Target: an RNA-binding protein of the YhbY family from Peptoniphilus (the sequence may be one domain of it), MITGKQRAELKKLSHGMRPLLQVGKNGITPALIKQVDALLEDHELVRITLLQNTAVSLEEAGRELTEALGAEFVQAIGSKLTIYRPSEENPKIVLE

Starting binder, a 68-residue minibinder: SREEEIEKALEILFKIYLSIEDSKELEKILKILEEQYKEAKKKGGSFEIRLAYRRLIWLVERKRAALQ

Folding the sequences together gives this model.
């Protein structure tokens, strides 16, 4: 579990990041979870766009994805969700 | 199947660990889960099994931190 200070550091690191994935009308599916798992392992810090037709709120998506993937919530602004999970094979982000 | 049985067992453990209120006990459980997760990865366990372990570890970490 990350601290508020660590979350603030991750927010700074995520500045200007492009979304890597979109959530549409089908919401959070097993296939989507598998995609996000791979992105987290590759990038550690992942930004996701919720399309206007999505079945879930931004808050619900953040909760569902972090719980399902064992990830940390970083930020939810507008239609974008940012989450974090350190890579098991190649950790890159160092938090104090 | 055997993998379905393991997934069911992990979901039962998820519910049991939600009831534990002792952070030292949760710390012991966390160490056991991390070792079991490493073994599941080494044995080539399915994505679903490995994810079930990650979710359970995530829960135990959160609960342990909340009790401190």
């Amino acid at each position: 579990m990350i601290t508020g200070k660590q979350r603030a550091e991750l927010k700074k690191l995520s500045h200007g990041m492009r979304p890597l994935l979109q959530v549409g009308k089908n919401g959070i599916t097993p296939a989507l979870i598998k995609q996000v798992d791979a992105l987290l392992e590759d990038h550690e810090l992942v930004r996701i766009t919720l399309l206007q037709n999505t079945a879930v709120s931004l808050e619900e998506a953040g909760r569902e994805l972090t719980e399902a993937l064992g990830a940390e919530f970083v930020q939810a602004i507008g239609s974008k969700l940012t989450i974090y999970r350190p890579s098991e094979e190649n950790p890159k982000i160092v938090l104090e | 199947s055997r993998e379905e049985e393991i997934e069911k067992a992990l979901e039962i453990l998820f519910k049991i660990y939600l009831s534990i209120e002792d952070s030292k006990e949760l710390e012991k459980i966390l160490k056991i889960l991390e070792e079991q997760y490493k073994e599941a990865k080494k044995k080539g366990g399915s994505f679903e099994i490995r994810l079930a372990y990650r979710r359970l570890i995530w829960l135990v970490e959160r609960k342990r931190a909340a009790l401190q």

Every structure and every change in binding described here is a computational model's prediction; none of it has been observed in an experiment.

### Step 1: arginine 62 to tryptophan

Arginine 62 to tryptophan likely makes the binder much looser than the reference, which at this point is the starting design. Arg62 sits on the binder's helix 3, where it packs against the target's Met1 and forms a salt bridge with the target's Glu72. With Trp62, the model no longer settles on a confident placement, so there are no new contacts to read. The plausible reason is charge: tryptophan is large enough to cover a methionine, but it has no positive charge to offer Glu72. The reference stays as it was.

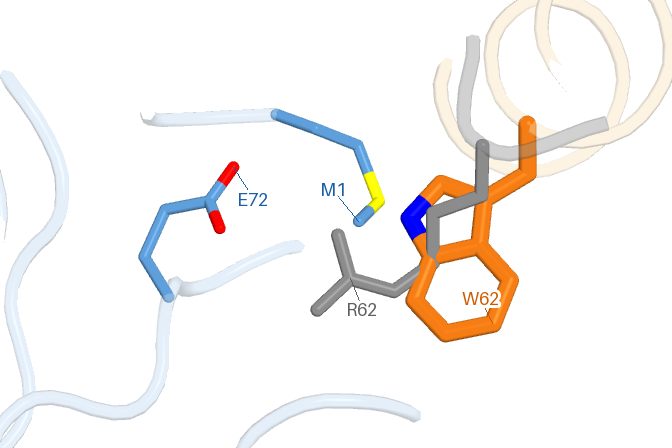
Arginine 62 to tryptophan in close-up, with the old side chain in gray, the new one in orange, and the target's Met1 and Glu72 in blue. Throughout, dashed lines are the polar contacts of just the one model drawn; the text counts only contacts that most of the models share.

### Step 2: phenylalanine 14 to aspartate

Per the run, phenylalanine 14 to aspartate appears to boost binding by a large margin. Residue 14 is on the binder's helix 1, away from the main cluster of contacts on helices 2 and 3. Phe14 only grazes the target's Glu67, and Asp14 makes no steady contact with the target at all. Little is given up, then, but the contacts don't show where so large a predicted gain comes from. One possibility is that a charged, water-loving side chain simply suits this spot better than a greasy aromatic ring that has almost nothing to pack against. The substitution is kept, and the reference now carries Asp14.

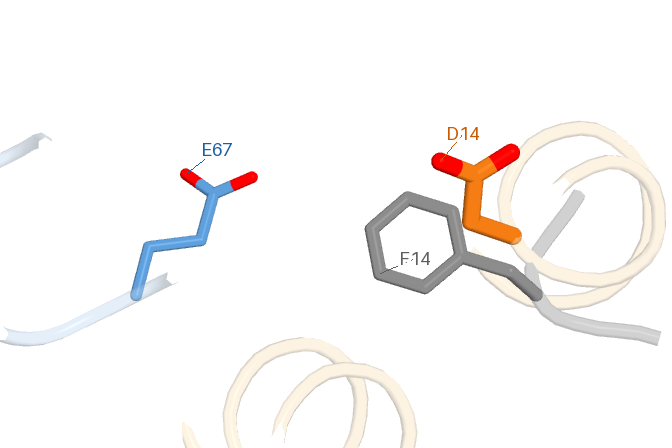
Phenylalanine 14 to aspartate in close-up, with the target's Glu67.

### Step 3: leucine 51 to glutamate

It is leucine 51 to glutamate that is being evaluated here, and the resulting binder is predicted to be a much looser binder of the target than the reference. Leu51 is on helix 3 and packs against the target's Ala68 and Leu69, a small nonpolar patch. Glu51 leaves the model without a confident pose. The likely problem is polarity: a negatively charged side chain gains nothing from alanine and leucine, and it pays a price for leaving water to sit beside them. The reference keeps Leu51.

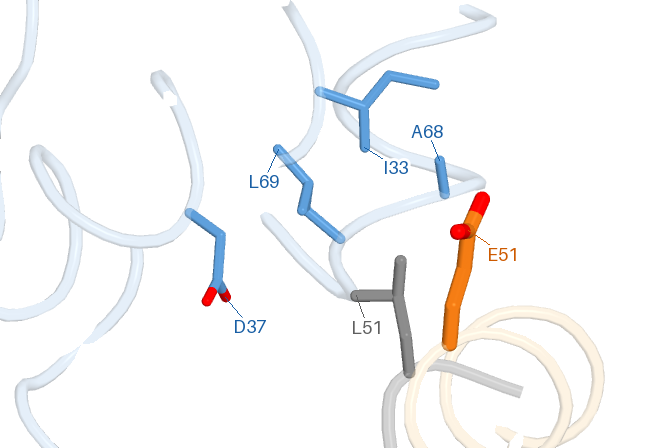
Leucine 51 to glutamate in close-up, with the target's Ile33, Asp37, Ala68 and Leu69.

### Step 4: glutamate 61 to lysine

The glutamate 61 to lysine variant of the binder is predicted to lose affinity, plainly though not drastically. Glu61, on helix 3, has only a marginal contact with the target's Met1, and Lys61 has the same marginal contact. The differences appear at its neighbors. Binder Arg55 loses its salt bridge with the target's Glu67, Trp58 loses its hydrogen bond to the backbone of the target's Ala71, and Leu59 no longer packs on Glu67. Those losses fit a weaker prediction, and reversing a charge on a helix crowded with arginines may be what disturbs them. Glu61 stays in the reference.

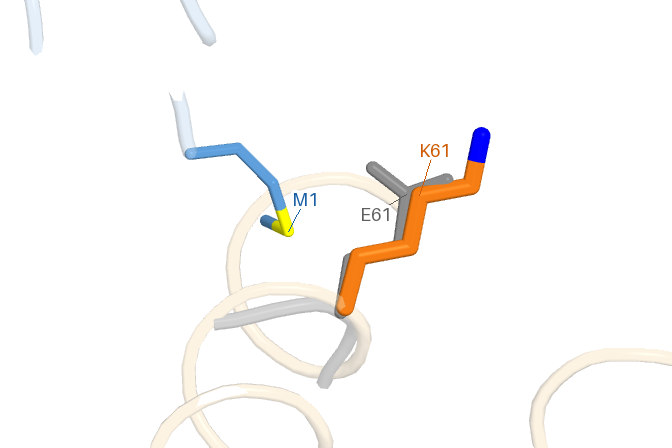
Glutamate 61 to lysine in close-up, with the old binder laid onto the new pose and the target's Met1 shown.

### Step 5: arginine 62 to tryptophan, again

Arginine 62 to tryptophan may render the binder much less potent at binding the target than the reference. This is the substitution from step 1, now made in the design that carries Asp14. Arg62 still packs on the target's Met1 and pairs with Glu72 before the change, and once more the model finds no confident placement after it. The same inference holds: a neutral ring cannot replace the positive charge facing Glu72, and the change on helix 1 does nothing to alter that. The reference is unchanged.

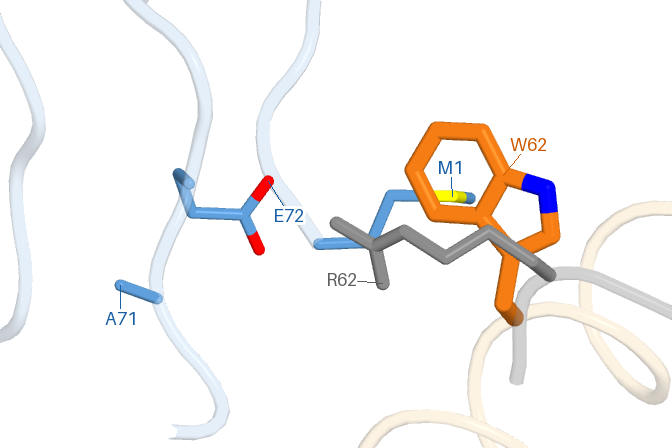
Arginine 62 to tryptophan in close-up, in the design carrying Asp14, with the target's Met1, Ala71 and Glu72.

### Step 6: phenylalanine 47 to isoleucine

Phenylalanine 47 to isoleucine likely makes the binder much tighter than the reference. Residue 47 is on helix 3. Phe47 packs on the target's Lys34 and Asp37, while Ile47 keeps Lys34 and lets go of Asp37. Around it, binder Glu48 gains a salt bridge with Lys34, Arg54 now packs on the target's Leu69, and Trp58 packs on Arg63. The one loss nearby is Arg54's packing on Glu88. A reasonable inference is that the smaller side chain leaves room for its neighbors to engage better. The substitution is kept, so the reference now carries both Asp14 and Ile47.

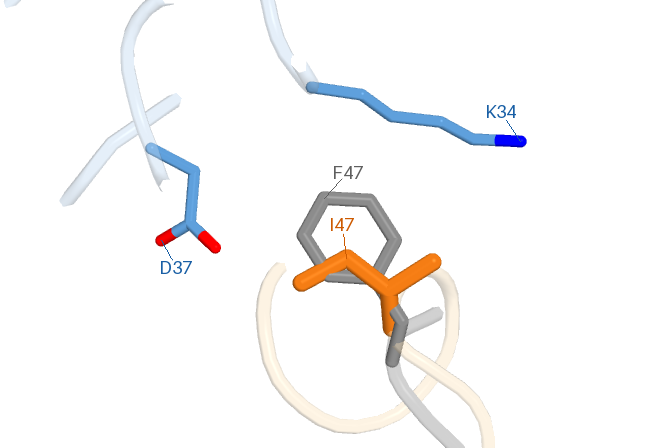
Phenylalanine 47 to isoleucine in close-up, with the target's Lys34 and Asp37.

### Step 7: leucine 59 to phenylalanine

Per the run, leucine 59 to phenylalanine appears to compromise binding severely. Leu59 is on helix 3 and packs on the target's Glu67. Phe59 packs there too, so the direct contact survives. What disappears is the packing of the neighboring Trp58 on the target's Arg63. Phenylalanine is bulkier than leucine, and the extra size may disturb the tryptophan next to it, though one lost contact is a thin explanation for so large a predicted drop. Leu59 stays in the reference.

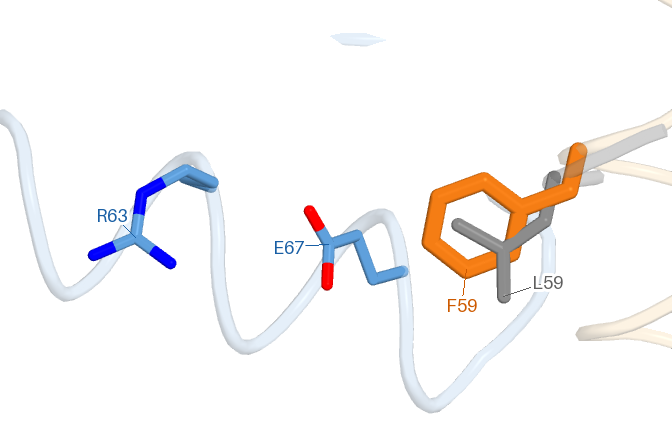
Leucine 59 to phenylalanine in close-up, with the target's Arg63 and Glu67.

### Step 8: arginine 62 to lysine

It is arginine 62 to lysine that is being evaluated, and the resulting binder is predicted to be a much looser binder of the target than the reference. This swap keeps the positive charge, yet Lys62 loses the salt bridge with the target's Glu72 and has only a slight contact left with Met1. Further off, Lys41 stops packing on Glu88, Arg54 on Leu69 and Trp58 on Arg63, while Leu51 picks up a contact with Asp37. Lysine's charged group is smaller than arginine's broad, flat one, which may be why charge alone doesn't hold this spot. Arg62 remains.

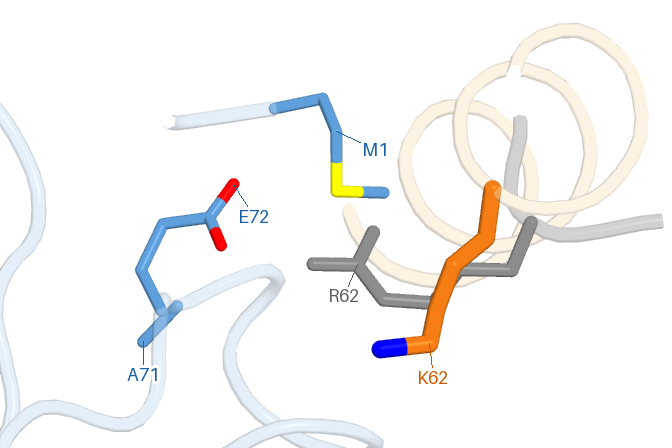
Arginine 62 to lysine in close-up, with the target's Met1, Ala71 and Glu72.

### Step 9: glutamate 61 to lysine, again

The glutamate 61 to lysine variant of the binder is predicted to lose affinity, again plainly rather than drastically. The change is the one from step 4, now made alongside Ile47. Both Glu61 and Lys61 just touch the target's Met1, and this time no other contact is lost. The contacts therefore don't explain the result, and the neighbor losses seen in step 4 can't be the whole story there either. The reference keeps Glu61.

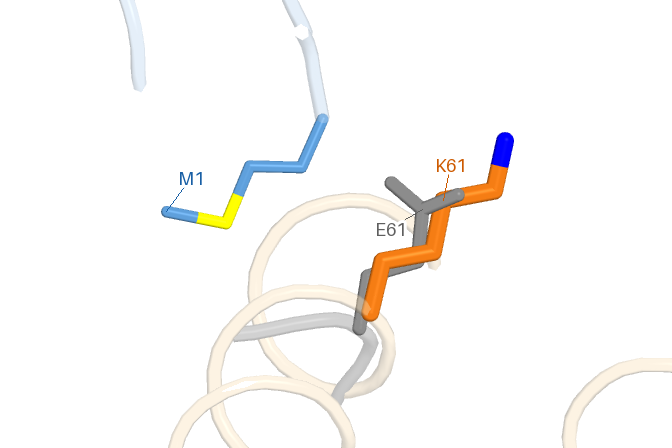
Glutamate 61 to lysine in close-up, in the design carrying Ile47, with the target's Met1.

### Step 10: leucine 51 to methionine

Leucine 51 to methionine may render the binder much less potent at binding the target than the reference. Leu51 packs on the target's Leu69. Methionine is also nonpolar and not far from leucine in size, but with Met51 the model reaches no confident pose. Methionine's longer, more flexible chain may fill the site less well, though that is a modest difference to set against such a large predicted loss. Leu51 stays.

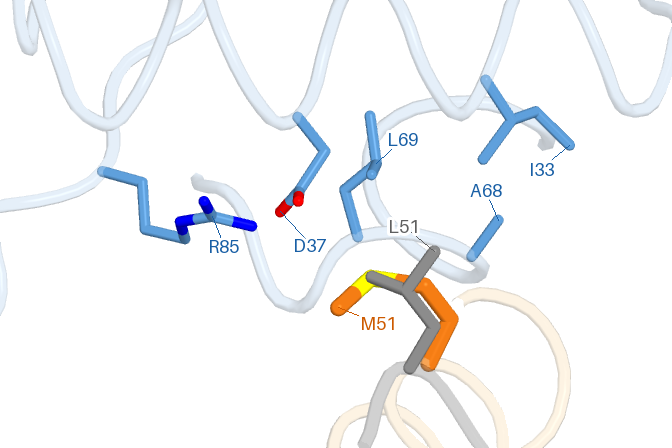
Leucine 51 to methionine in close-up, with the target's Ile33, Asp37, Ala68, Leu69 and Arg85.

### Step 11: leucine 59 to glutamine

Leucine 59 to glutamine likely makes the binder much looser than the reference. Gln59 trades leucine's packing on the target's Glu67 for a hydrogen bond to that same residue. Ile47 also gains a contact with Asp37, but Trp58 loses its packing on Arg63, just as it does with Phe59 in step 7. The new hydrogen bond evidently doesn't pay its way in the model, perhaps because a polar amide gives up leucine's nonpolar surface. The reference is unchanged.

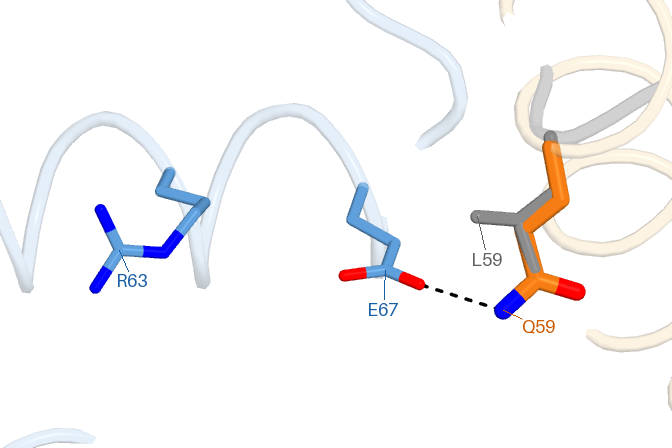
Leucine 59 to glutamine in close-up, with the target's Arg63 and Glu67.

### Step 12: arginine 54 to lysine

Per the run, arginine 54 to lysine appears to compromise binding severely. Arg54, on helix 3, does two jobs: it forms a salt bridge with the target's Glu88 and packs on Leu69 and Arg85, despite sharing a positive charge with Arg85. Lys54 keeps the salt bridge and the awkward closeness to Arg85 but loses the packing. Lys41, Trp58 and Leu59 each lose a packing contact as well. Lysine has the charge but not arginine's broad, flat end, which probably accounts for the missing packing. Arg54 stays.

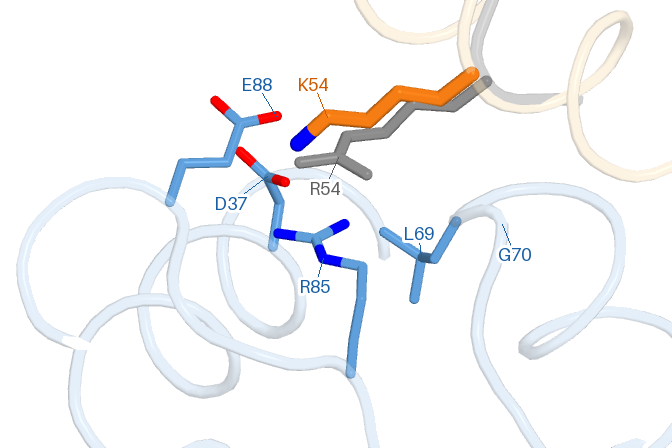
Arginine 54 to lysine in close-up, with the target's Asp37, Leu69, Gly70, Arg85 and Glu88.

### Step 13: lysine 41 to glutamate

It is lysine 41 to glutamate that is being evaluated, and the resulting binder is predicted to be a much looser binder of the target than the reference. Lys41 is on helix 2, where it forms salt bridges with the target's Glu88 and Glu89 and packs on Glu88. Glu41 yields no confident pose. The inference is simple: a negative side chain facing two negative ones turns attraction into repulsion. The reference keeps Lys41.

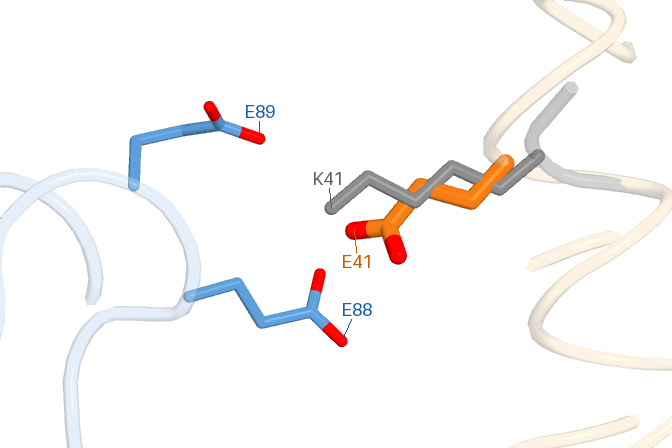
Lysine 41 to glutamate in close-up, with the variant laid onto the earlier design's pose and the target's Glu88 and Glu89 shown.

### Step 14: leucine 51 to phenylalanine

The leucine 51 to phenylalanine variant of the binder is predicted to lose a great deal of affinity. Leu51's partner is again the target's Leu69, and Phe51 leaves the model with no confident placement. Phenylalanine is nonpolar, so polarity isn't the issue; its larger, rigid ring may be too big for the space leucine fills. Leu51 stays in the reference.

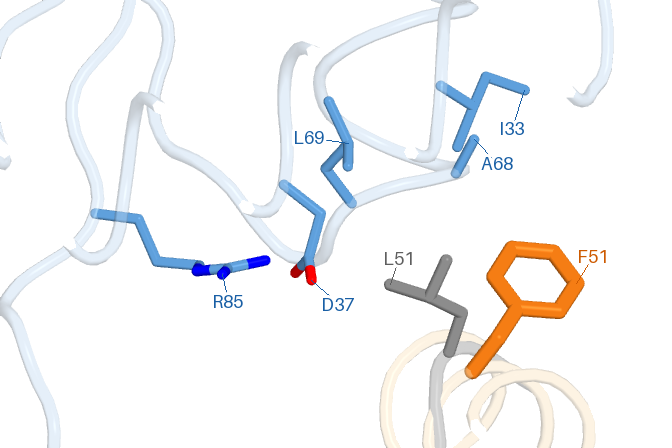
Leucine 51 to phenylalanine in close-up, with the variant laid onto the earlier design's pose and the target's Ile33, Asp37, Ala68, Leu69 and Arg85 shown.

### Step 15: isoleucine 47 to leucine

Isoleucine 47 to leucine may render the binder much less potent at binding the target than the reference. Leu47 still packs on the target's Lys34, but the neighboring Glu48 loses its salt bridge with that lysine. The two side chains have the same atoms and differ only in where they branch, so shape is the likely cause. That salt bridge also appeared when Ile47 came in at step 6. Ile47 is retained.

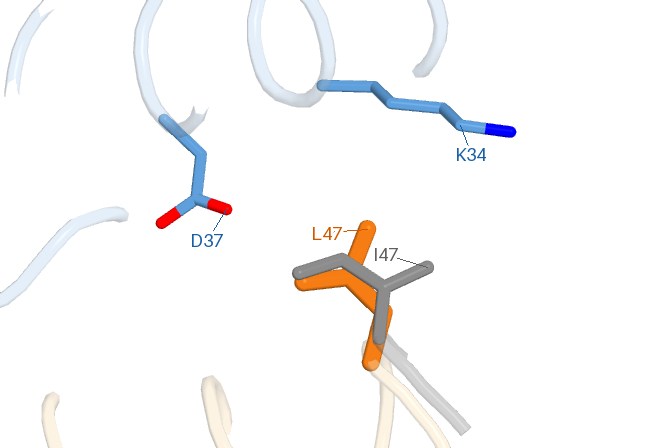
Isoleucine 47 to leucine in close-up, with the target's Lys34 and Asp37.

### Step 16: arginine 62 to leucine

Arginine 62 to leucine likely makes the binder much looser than the reference. Arg62's packing on the target's Met1 and its salt bridge with Glu72 are both at stake, and with Leu62 the model finds no confident pose. Leucine could in principle sit against a methionine, but it has no charge for Glu72, the same shortfall as tryptophan. Arg62 stays.

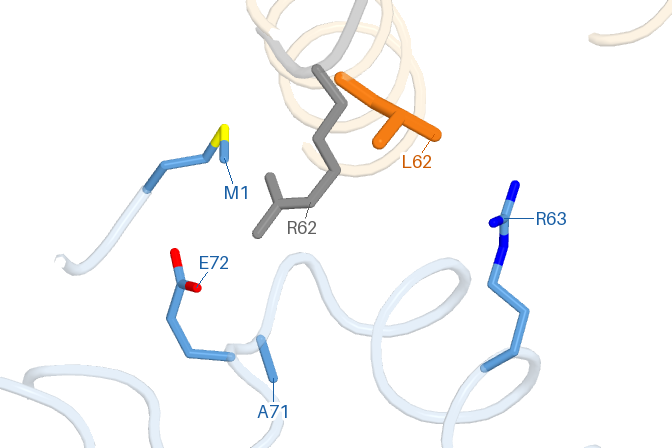
Arginine 62 to leucine in close-up, with the variant laid onto the earlier design's pose and the target's Met1, Arg63, Ala71 and Glu72 shown.

### Where the design ends up

The best design overall is the one from step 6: the starting binder with phenylalanine 14 to aspartate and phenylalanine 47 to isoleucine. It is predicted to bind much more tightly than the start, through a confidently modelled interface.

Final binder: SREEEIEKALEILDKIYLSIEDSKELEKILKILEEQYKEAKKKGGSIEIRLAYRRLIWLVERKRAALQ

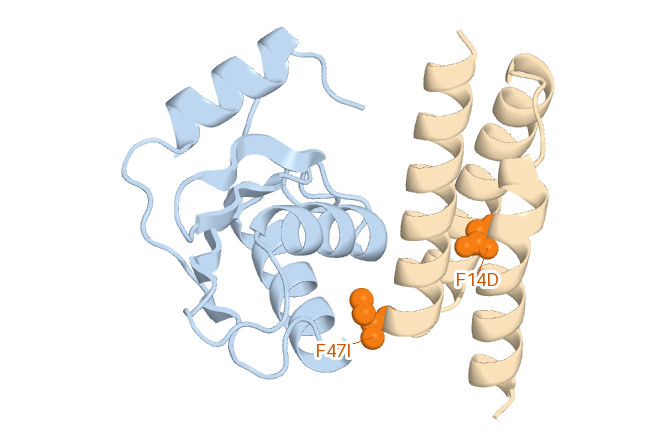
The whole final complex, with the target in pale blue, the binder in pale orange, and the side chains that differ from the start as orange spheres.

### What this target wants from a binder

The predictions favor an interface carried mostly by helix 3, with support from helix 2. The target presents acidic residues, Glu67, Glu72, Glu88 and Glu89, and the binder meets them with positive charge. Positions 54 and 62 favor arginine specifically: lysine is predicted to be much worse at both, and at 62 the uncharged tryptophan and leucine fail as well. Position 41 favors lysine over glutamate, in keeping with its two acidic partners.

Between the charges, the nonpolar positions look exacting. Position 51 favors leucine against Leu69, with glutamate, methionine and phenylalanine all much worse. Position 59 also favors leucine, over both a larger ring and a polar amide. Position 47 favors isoleucine over phenylalanine and leucine, apparently because it lets Glu48 reach Lys34. Trp58, Arg55 and Tyr37 make substantial modelled contacts too, but they were never varied, so their importance is only inferred.

Two lessons carry more doubt. Position 61 favors glutamate over lysine, and position 14 favors aspartate over phenylalanine, yet the contacts explain neither properly. What to avoid is clearer: negative charge at 41 or 51, loss of the arginines at 54 and 62, and the assumption that a similar side chain will do, since several of the mildest swaps here are predicted to cost a great deal.